Designing a nanobody against a Microbacteriaceae glutaminase

The target is a glutaminase from Microbacteriaceae, possibly a single domain of it: MDETPSEQVRRLVARSIEALEAQNVHDEALGVMREPRGFSVFKTAPMIVPAGRAWRLGVLLVDRSGGVYETGDVTRAIEPLRAVTNRSAEAEARRDDRRAAARGKFPEGEVVNHRYAPLALDDESLAAGSGPLEVRDGAVVVHWDRSSPGRGVSTLDRYLADRVSVLTLD

The starting nanobody, numbered sequentially along its chain, is: QVQLVESGGGLVQAGGSLRLSCAASGFTIRLAYVYWYRQAPGKEREWVAAISPAGSIKEYADSVKGRFTISRDNAKNTVYLQMNSLKPEDTAVYYCYVDDYDDYWGQGTQVTVSA

Modelled complex:
């Protein structure tokens, strides 16, 4: 009997989780941005609140229950140093994210993932394409180069094995 | 002090070979994809090759496939680009790039291929 794409993903993810747990590999925080609340001078500042934990495996995040996400943005829960002016809009956005994470209830310096997206892993979704995942010739493949969609494709098996091997060799 | 330092560039005749190195200090590249880019005078920076953290996945631009080989030695925190059968159009400054938590670019090394 042939394994379906969904069964393939489940099996490979379970194998990865088992390896990561066996070596006590550090996971990272998952967080969700909370919108400012209130009006005028009583408006709260944006903050990133804890929403679980996952291992960051490149373009994929994998949680301990087998949930798979497309990696979003990464920041640290530490207040940025004051002082530097004339930063680009992108640099200010990164500093804003860091401040929002610092206001969250994370250990100081925690690596925090946010703006990640859950991936649909049923057979129909995988066949149509689920974030960086799709089916080619009966195998699930990963588009690992986020900057150039037509470049950088590997089977999920090879992709996960490559990432996990470097995390567990320490 | 976080640094990426390329080396191994130089002047070579067409058909020759060079081996570039990219050494990281102040951080580890073991968990990251590492890329080689190049930029010829007056042109946009272009992607050349990429290598996965364990080195099991490698990709090349069509213009260099079969001539260039990317490799890595994680124990030495270094990535290499072996360039064979060099052509004048390979003349460029070559940069290594690590897309990690923060983007890291090297300073570049000049490769000049004479006819």
């Amino acid at each position: 009997m042939d394994e379906t794409p969904s069964e393939q993903v489940r099996r490979l993810v379970a194998r990865s989780i088992e390896a990561l747990e066996a070596q006590n590999v550090h996971d990272e925080a998952l967080g969700v941005m909370r919108e400012p609340r209130g009006f005028s001078v009583f408006k709260t500042a944006p903050m990133i609140v804890p929403a679980g934990r996952a291992w960051r495996l490149g373009v994929l995040l994998v949680d301990r229950s087998g949930g798979v996400y497309e990696t979003g943005d990464v920041t640290r829960a530490i207040e940025p140093l004051r002082a530097v002016t004339n930063r680009s809009a992108e640099a200010e956005a990164r500093r804003d994210d860091r401040r929002a994470a610092a206001r969250g209830k994370f250990p100081e310096g925690e690596v925090v993932n946010h703006r990640y997206a859950p991936l649909a892993l049923d057979d129909e979704s995988l066949a149509a394409g689920s974030g960086p995942l799709e089916v080619r010739d009966g195998a699930v493949v990963v588009h690992w180069d986020r900057s150039s969609p037509g470049r950088g494709v590997s089977t999920l098996d090879r992709y996960l094995a490559d990432r996990v091997s470097v995390l567990t060799l320490d | 002090q976080v640094q990426l330092v390329e080396s191994g560039g130089g002047l070579v005749q067409a058909g020759g070979s060079l081996r570039l190195s990219c050494a990281a200090s102040g951080f580890t590249i073991r968990l990251a994809y590492v890329y080689w880019y190049r930029q010829a005078p007056g042109k946009e920076r272009e992607w050349v090759a990429a290598i996965s953290p364990a080195g099991s996945i490698k990709e090349y631009a069509d213009s260099v496939k079969g001539r260039f080989t990317i490799s890595r030695d994680n124990a030495k925190n270094t990535v290499y680009l072996q360039m064979n059968s060099l052509k004048p159009e390979d003349t460029a400054v070559y940069y290594c790039y690590v897309d990690d938590y923060d983007d890291y670019w090297g300073q570049g090394t000049q490769v000049t291929v004479s006819a």

All structures and binding effects here are computed predictions, not experimental measurements.

The first design makes two swaps in the nanobody, Leu31 to Arg in CDR1 and Ser56 to Ala in CDR2. Leu31 packs on the target's Val166 and Leu167 and hydrogen-bonds through its backbone to Arg163, while Ser56 hydrogen-bonds to Arg158 and Asp162. The pair is predicted to be very harmful, leaving no reliable pose. Putting a charge on a hydrophobic patch and removing a hydroxyl beside an aspartate could each be responsible.

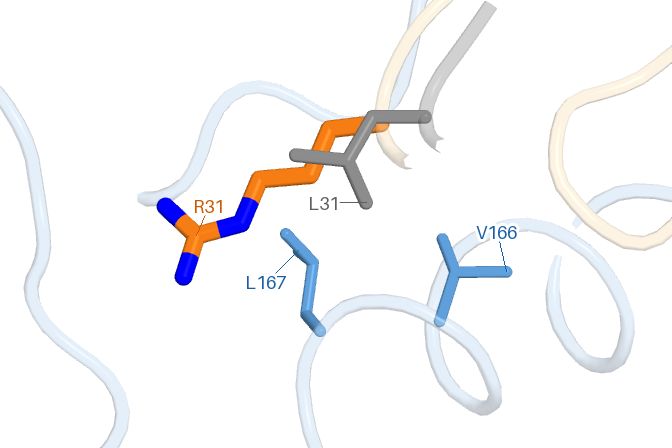
Leu31 to Arg near the target's Val166 and Leu167, with the old side chain gray, the new one orange and target residues blue. Throughout, dashed lines are the polar contacts of just the one model drawn; the text goes by what most predictions agree on, which may be fewer bonds.

Back on the starting sequence, the next design combines Ser56 to Thr with Asp103 to Gln. Ser56 holds the target's Arg158 and Asp162, whereas Asp103, in CDR3, has no lasting contact. The result is computed to be strongly favorable, and it becomes the parent, the best design so far, on which further swaps are made. Thr56 keeps serine's hydrogen bonds, Gln103 stays clear of the target, and the nanobody's Pro53 loses its packing on Arg163. These contacts don't explain the gain, and neither swap can be credited alone.

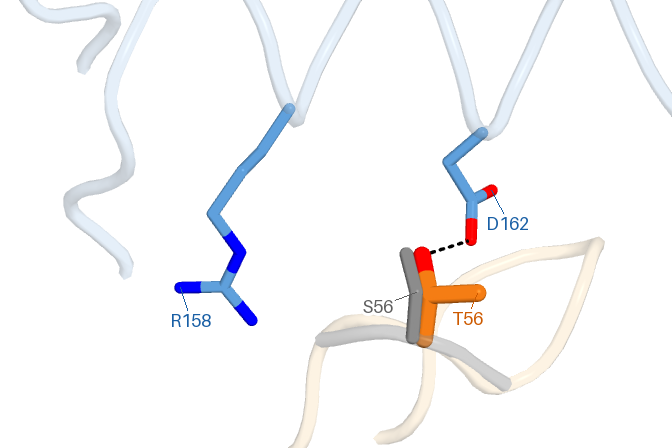
Ser56 to Thr, with the target's Arg158 and Asp162.

Ile57 to Trp comes together with Tyr101 to Asp. Ile57, in CDR2, packs on the target's Trp144, Ser154 and Arg158, and Tyr101, in CDR3, rests on Val74. This design is computed to be strongly unfavorable and cannot be placed with confidence. An indole may be too large for the isoleucine's niche, though the new charge beside a valine could also contribute.

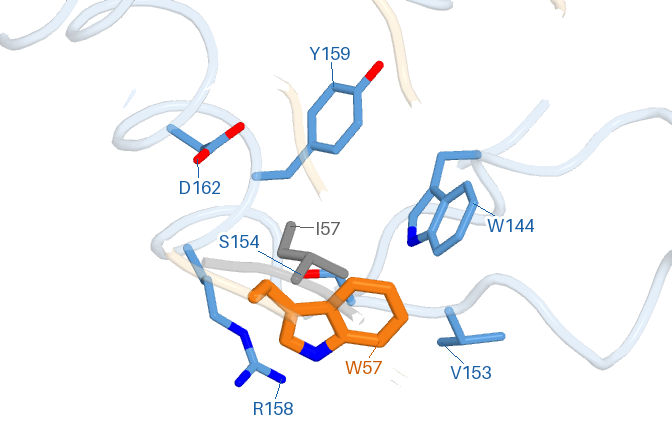
Ile57 to Trp amid the target's Trp144, Val153, Ser154, Arg158, Tyr159 and Asp162.

Asp99 to Val changes a CDR3 residue that only grazes the target's Arg146 and Ser147. The swap is predicted to be harmless but no help, so the parent stays. Val99 finds no stable contact. Elsewhere, gains such as a hydrogen bond from the nanobody's Glu59 to the target's Gly152 backbone seem to offset losses such as Gly55's bond to Asp162.

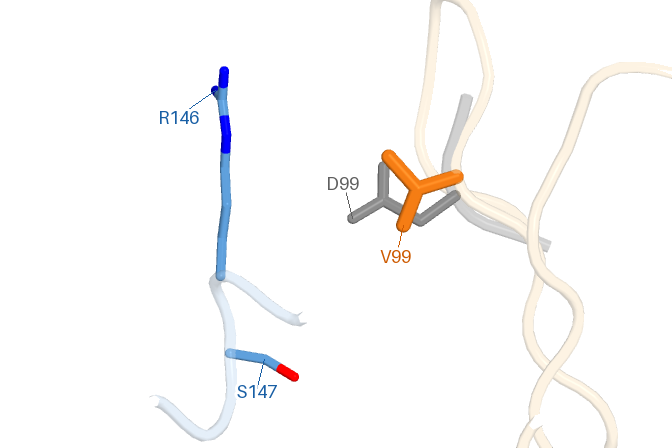
Asp99 to Val beside the target's Arg146 and Ser147.

Lys58 to Thr alters a CDR2 side chain with no persistent target contact. It is computed to be neutral and is not kept. Threonine makes no contact either, which suggests that this position contributes little directly, even though its neighbors lie in the interface.

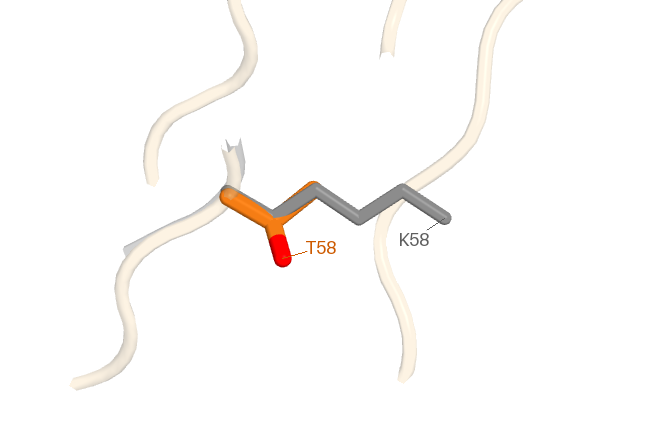
Lys58 to Thr, with no target residue near enough to draw.

Tyr101 to His replaces the CDR3 ring that lies against Val74 on a target strand. The predicted effect is negligible, and tyrosine stays. Histidine packs on the same valine, so a smaller, more polar ring apparently serves about as well.

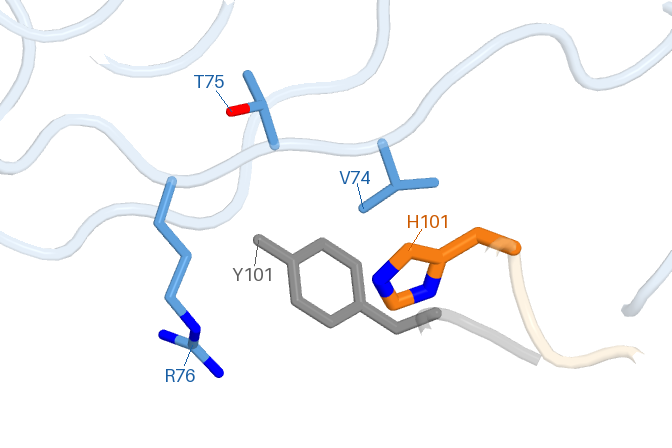
Tyr101 to His by the target's Val74, Thr75 and Arg76.

Another design pairs Ser52 to Pro with Tyr101 to Pro. Ser52, in CDR2, hydrogen-bonds to the target's Asp162, and Tyr101 touches Val74. Together the swaps are predicted to be severely harmful, and no dependable complex emerges. Proline cannot donate serine's hydrogen bond, and its constrained backbone could distort either loop.

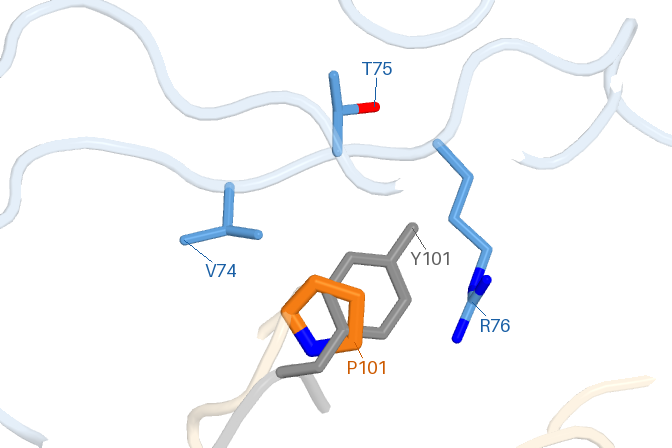
Tyr101 to Pro, with the target's Val74, Thr75 and Arg76.

Tyr33 to Pro is tried alongside Gly55 to Arg. Tyr33, in CDR1, packs on the target's Trp144 and Tyr159, while Gly55, in CDR2, gives a backbone hydrogen bond to Asp162. The combination is computed to be very unfavorable. Pro33 merely brushes Arg163, Arg55 hardly reaches Asp162, and the nanobody's Leu31 loses its backbone bond to Arg163. Lost aromatic packing and a strained turn where glycine stood are both plausible causes.

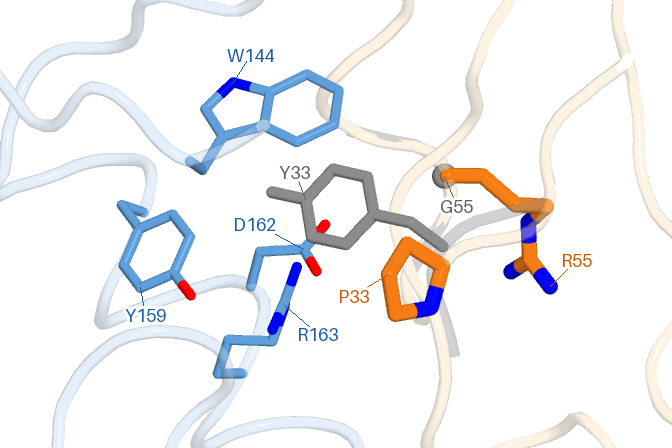
Tyr33 to Pro and Gly55 to Arg near the target's Trp144, Tyr159, Asp162 and Arg163.

Ile57 to Asp, made alone, exchanges the side chain nestled against the target's Trp144, Ser154 and Arg158. It is predicted to be highly harmful, with no trustworthy pose. Although an arginine is close, the site probably wants nonpolar packing, and a carboxylate there would be partly buried near the target's own Asp162.

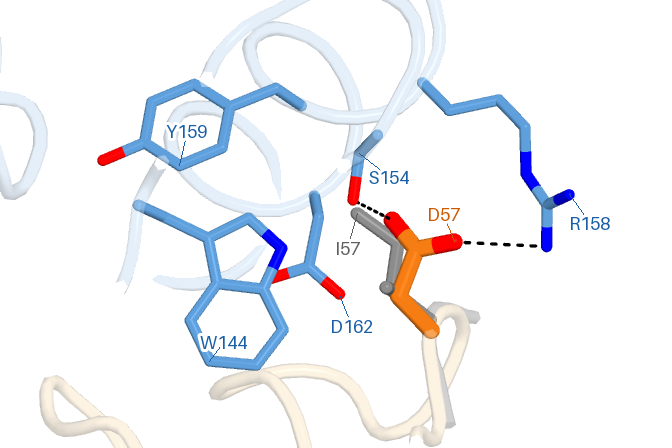
Ile57 to Asp among the target's Trp144, Ser154, Arg158, Tyr159 and Asp162.

The next swaps are Ala54 to Val and Tyr101 to Arg. Ala54, in CDR2, both packs on the target's Asp162 and hydrogen-bonds to it through the backbone, and Tyr101 leans on Val74. The outcome is computed to be strongly unfavorable, and the binding mode becomes uncertain. A branched valine may crowd Asp162, or the new arginine may be repelled by the target's Arg56 and Arg76.

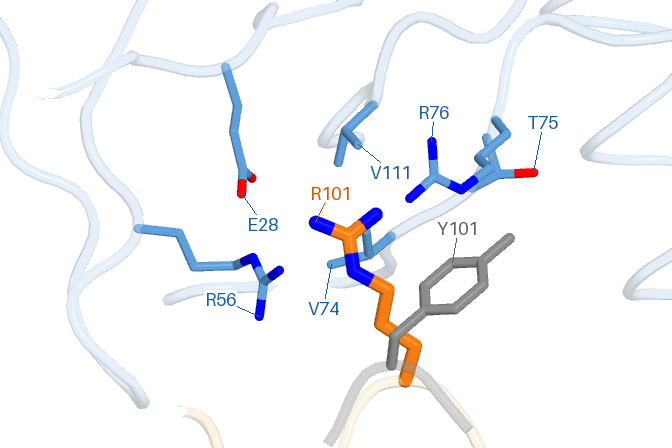
Tyr101 to Arg, overlaid on the parent's pose, with the target's Glu28, Arg56, Val74, Thr75, Arg76 and Val111.

Thr56 to Lys and Ile57 to Met change adjacent CDR2 residues. Thr56 hydrogen-bonds to the target's Arg158 and Asp162, and Ile57 sits against Trp144, Ser154 and Arg158. This pair is predicted to be very harmful and yields no convincing pose. Lysine gives up the short hydroxyl and brings positive charge near Arg158, while flexible methionine may fill the niche less well. Their effects cannot be separated.

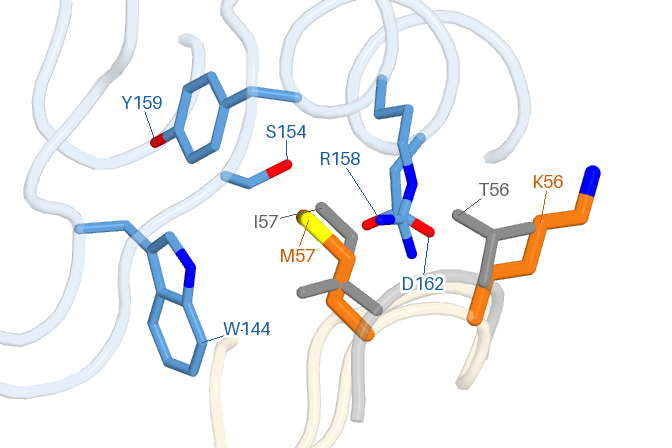
Thr56 to Lys and Ile57 to Met beside the target's Trp144, Ser154, Arg158, Tyr159 and Asp162.

Tyr33 to Met replaces the CDR1 ring that packs on the target's Trp144 and Tyr159. The swap is computed to be favorable, and this design becomes the parent. Met33 keeps Trp144 and reaches Arg163 in place of Tyr159. The nanobody's Pro53 regains Arg163 and its Tyr101 gains a hydrogen bond to Glu28, while its Tyr35 lets go of Asp145 and its Arg30 stops packing on Val166. A slimmer, pliable hydrophobic side chain perhaps lets the loops settle better against the target.

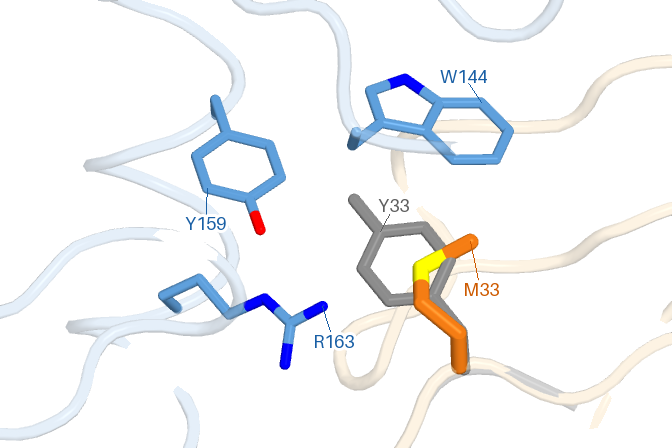
Tyr33 to Met, with the target's Trp144, Tyr159 and Arg163.

Tyr101 to Lys is made on this parent, where the tyrosine hydrogen-bonds to the target's Glu28 and Arg56 and packs on Arg56, Val74 and Val111. The swap is predicted to be harmless, without any gain, and is not carried forward. Lys101 retains only the Val74 packing. As with histidine, that contact seems sufficient, so the tyrosine's other interactions probably add little.

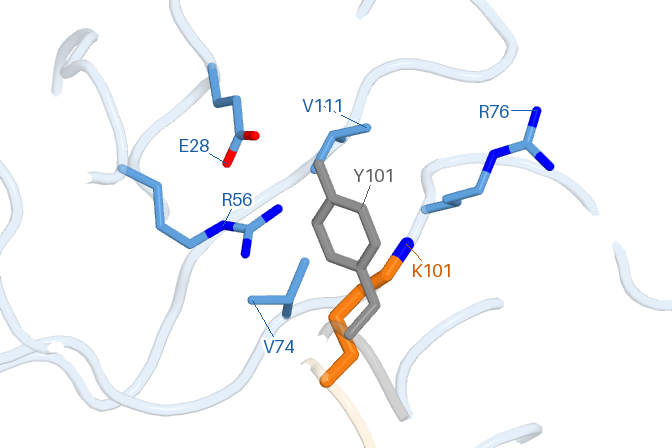
Tyr101 to Lys near the target's Glu28, Arg56, Val74, Arg76 and Val111.

Ser52 to Asn changes the CDR2 hydroxyl that hydrogen-bonds to the target's Asp162. Computed binding turns sharply unfavorable, and no pose is well defined. Asparagine can also donate a hydrogen bond, so the likely trouble is size and geometry, with little room where the loop closes around the aspartate.

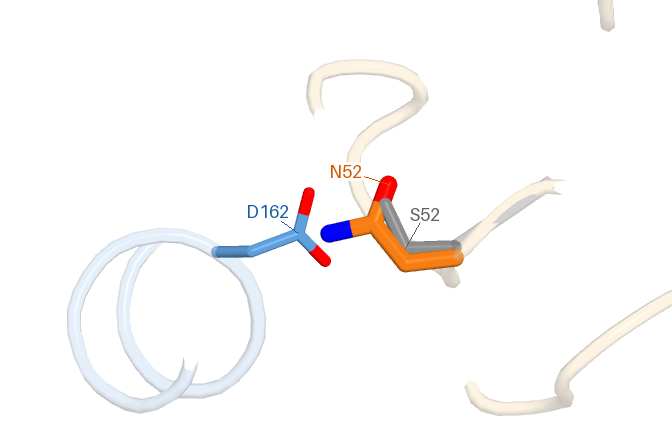
Ser52 to Asn, overlaid on the parent's pose, with the target's Asp162.

Pro53 to Trp swaps a CDR2 residue that packs on Arg163 and Val166 of the target helix. It is predicted to be helpful and gives a new parent. Trp53 keeps both contacts, extends to the target's Gly58, Tyr159 and Asp162, and adds a backbone hydrogen bond to Asp162. In CDR1, Leu31 comes off Val166 and Leu167, while Arg30 packs on Val166 and Leu169. The gain probably reflects the indole's broad surface and a backbone NH that proline lacks.

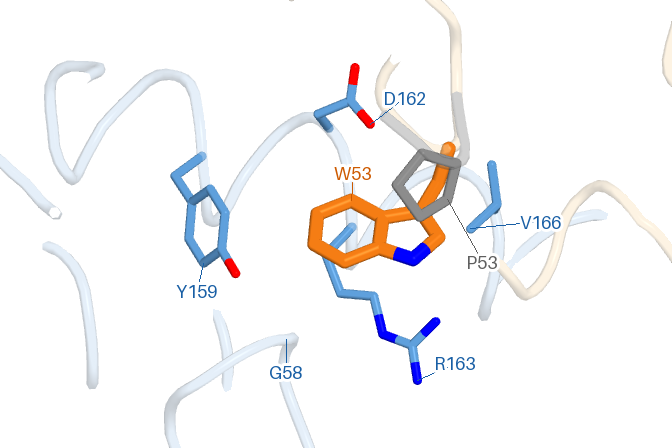
Pro53 to Trp against the target's Gly58, Tyr159, Asp162, Arg163 and Val166.

Glu59 to Lys reverses the charge of a CDR2 residue that packs on the target's Trp144 and Gly152. The swap is computed to be strongly unfavorable and is dropped. The nanobody shifts its pose, and Lys59 holds no lasting contact. Repulsion from the target's Arg151, next to Gly152, is one possible reason.

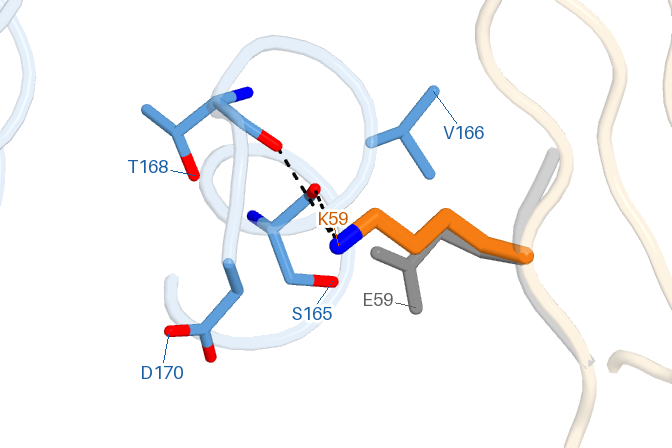
Glu59 to Lys, with the parent overlaid on the variant's pose, near the target's Ser165, Val166, Thr168 and Asp170.

The best design overall carries Tyr33 to Met, Pro53 to Trp, Ser56 to Thr and Asp103 to Gln. It has a confidently modelled interface and is predicted to bind far better than the start: QVQLVESGGGLVQAGGSLRLSCAASGFTIRLAMVYWYRQAPGKEREWVAAISWAGTIKEYADSVKGRFTISRDNAKNTVYLQMNSLKPEDTAVYYCYVDDYDQYWGQGTQVTVSA

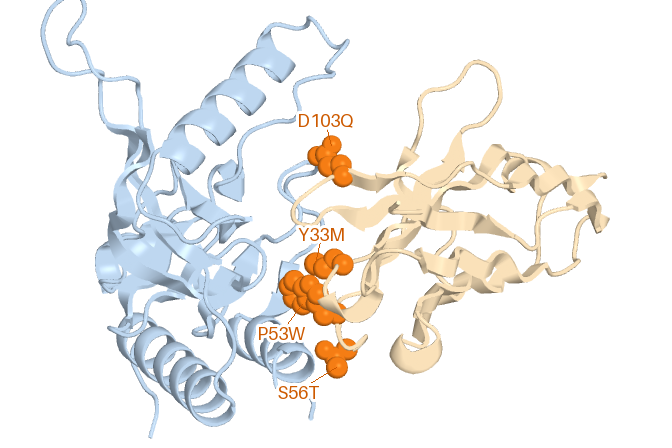
The final complex, with the target pale blue, the nanobody pale orange and the changed side chains as orange spheres.

The predictions favor a binder whose CDR2 wraps around the target's Asp162, with small hydroxyl side chains at positions 52 and 56 and backbone hydrogen bonds from 53, 54 and 56. Beside that polar center they favor hydrophobic packing: a large aromatic at 53 along the helix bearing Tyr159, Arg163 and Val166, with methionine at 33 and isoleucine at 57 against Trp144. Glutamate is preferred over lysine at 59. Arg30 and Leu31 hold the helix through hydrogen bonds involving the backbone. CDR3 looks more forgiving, accepting valine at 99 and tyrosine, histidine or lysine at 101, where each packs on the target's Val74.

The clearest things to avoid, judging from single swaps, are asparagine at 52, an acid at 57 and lysine at 59. Proline at 33, 52 or 101, bulkier residues at 54 through 57, alanine at 56, arginine at 31, and aspartate or arginine at 101 appear only in unfavorable pairs, so they remain suspect without being individually blamed.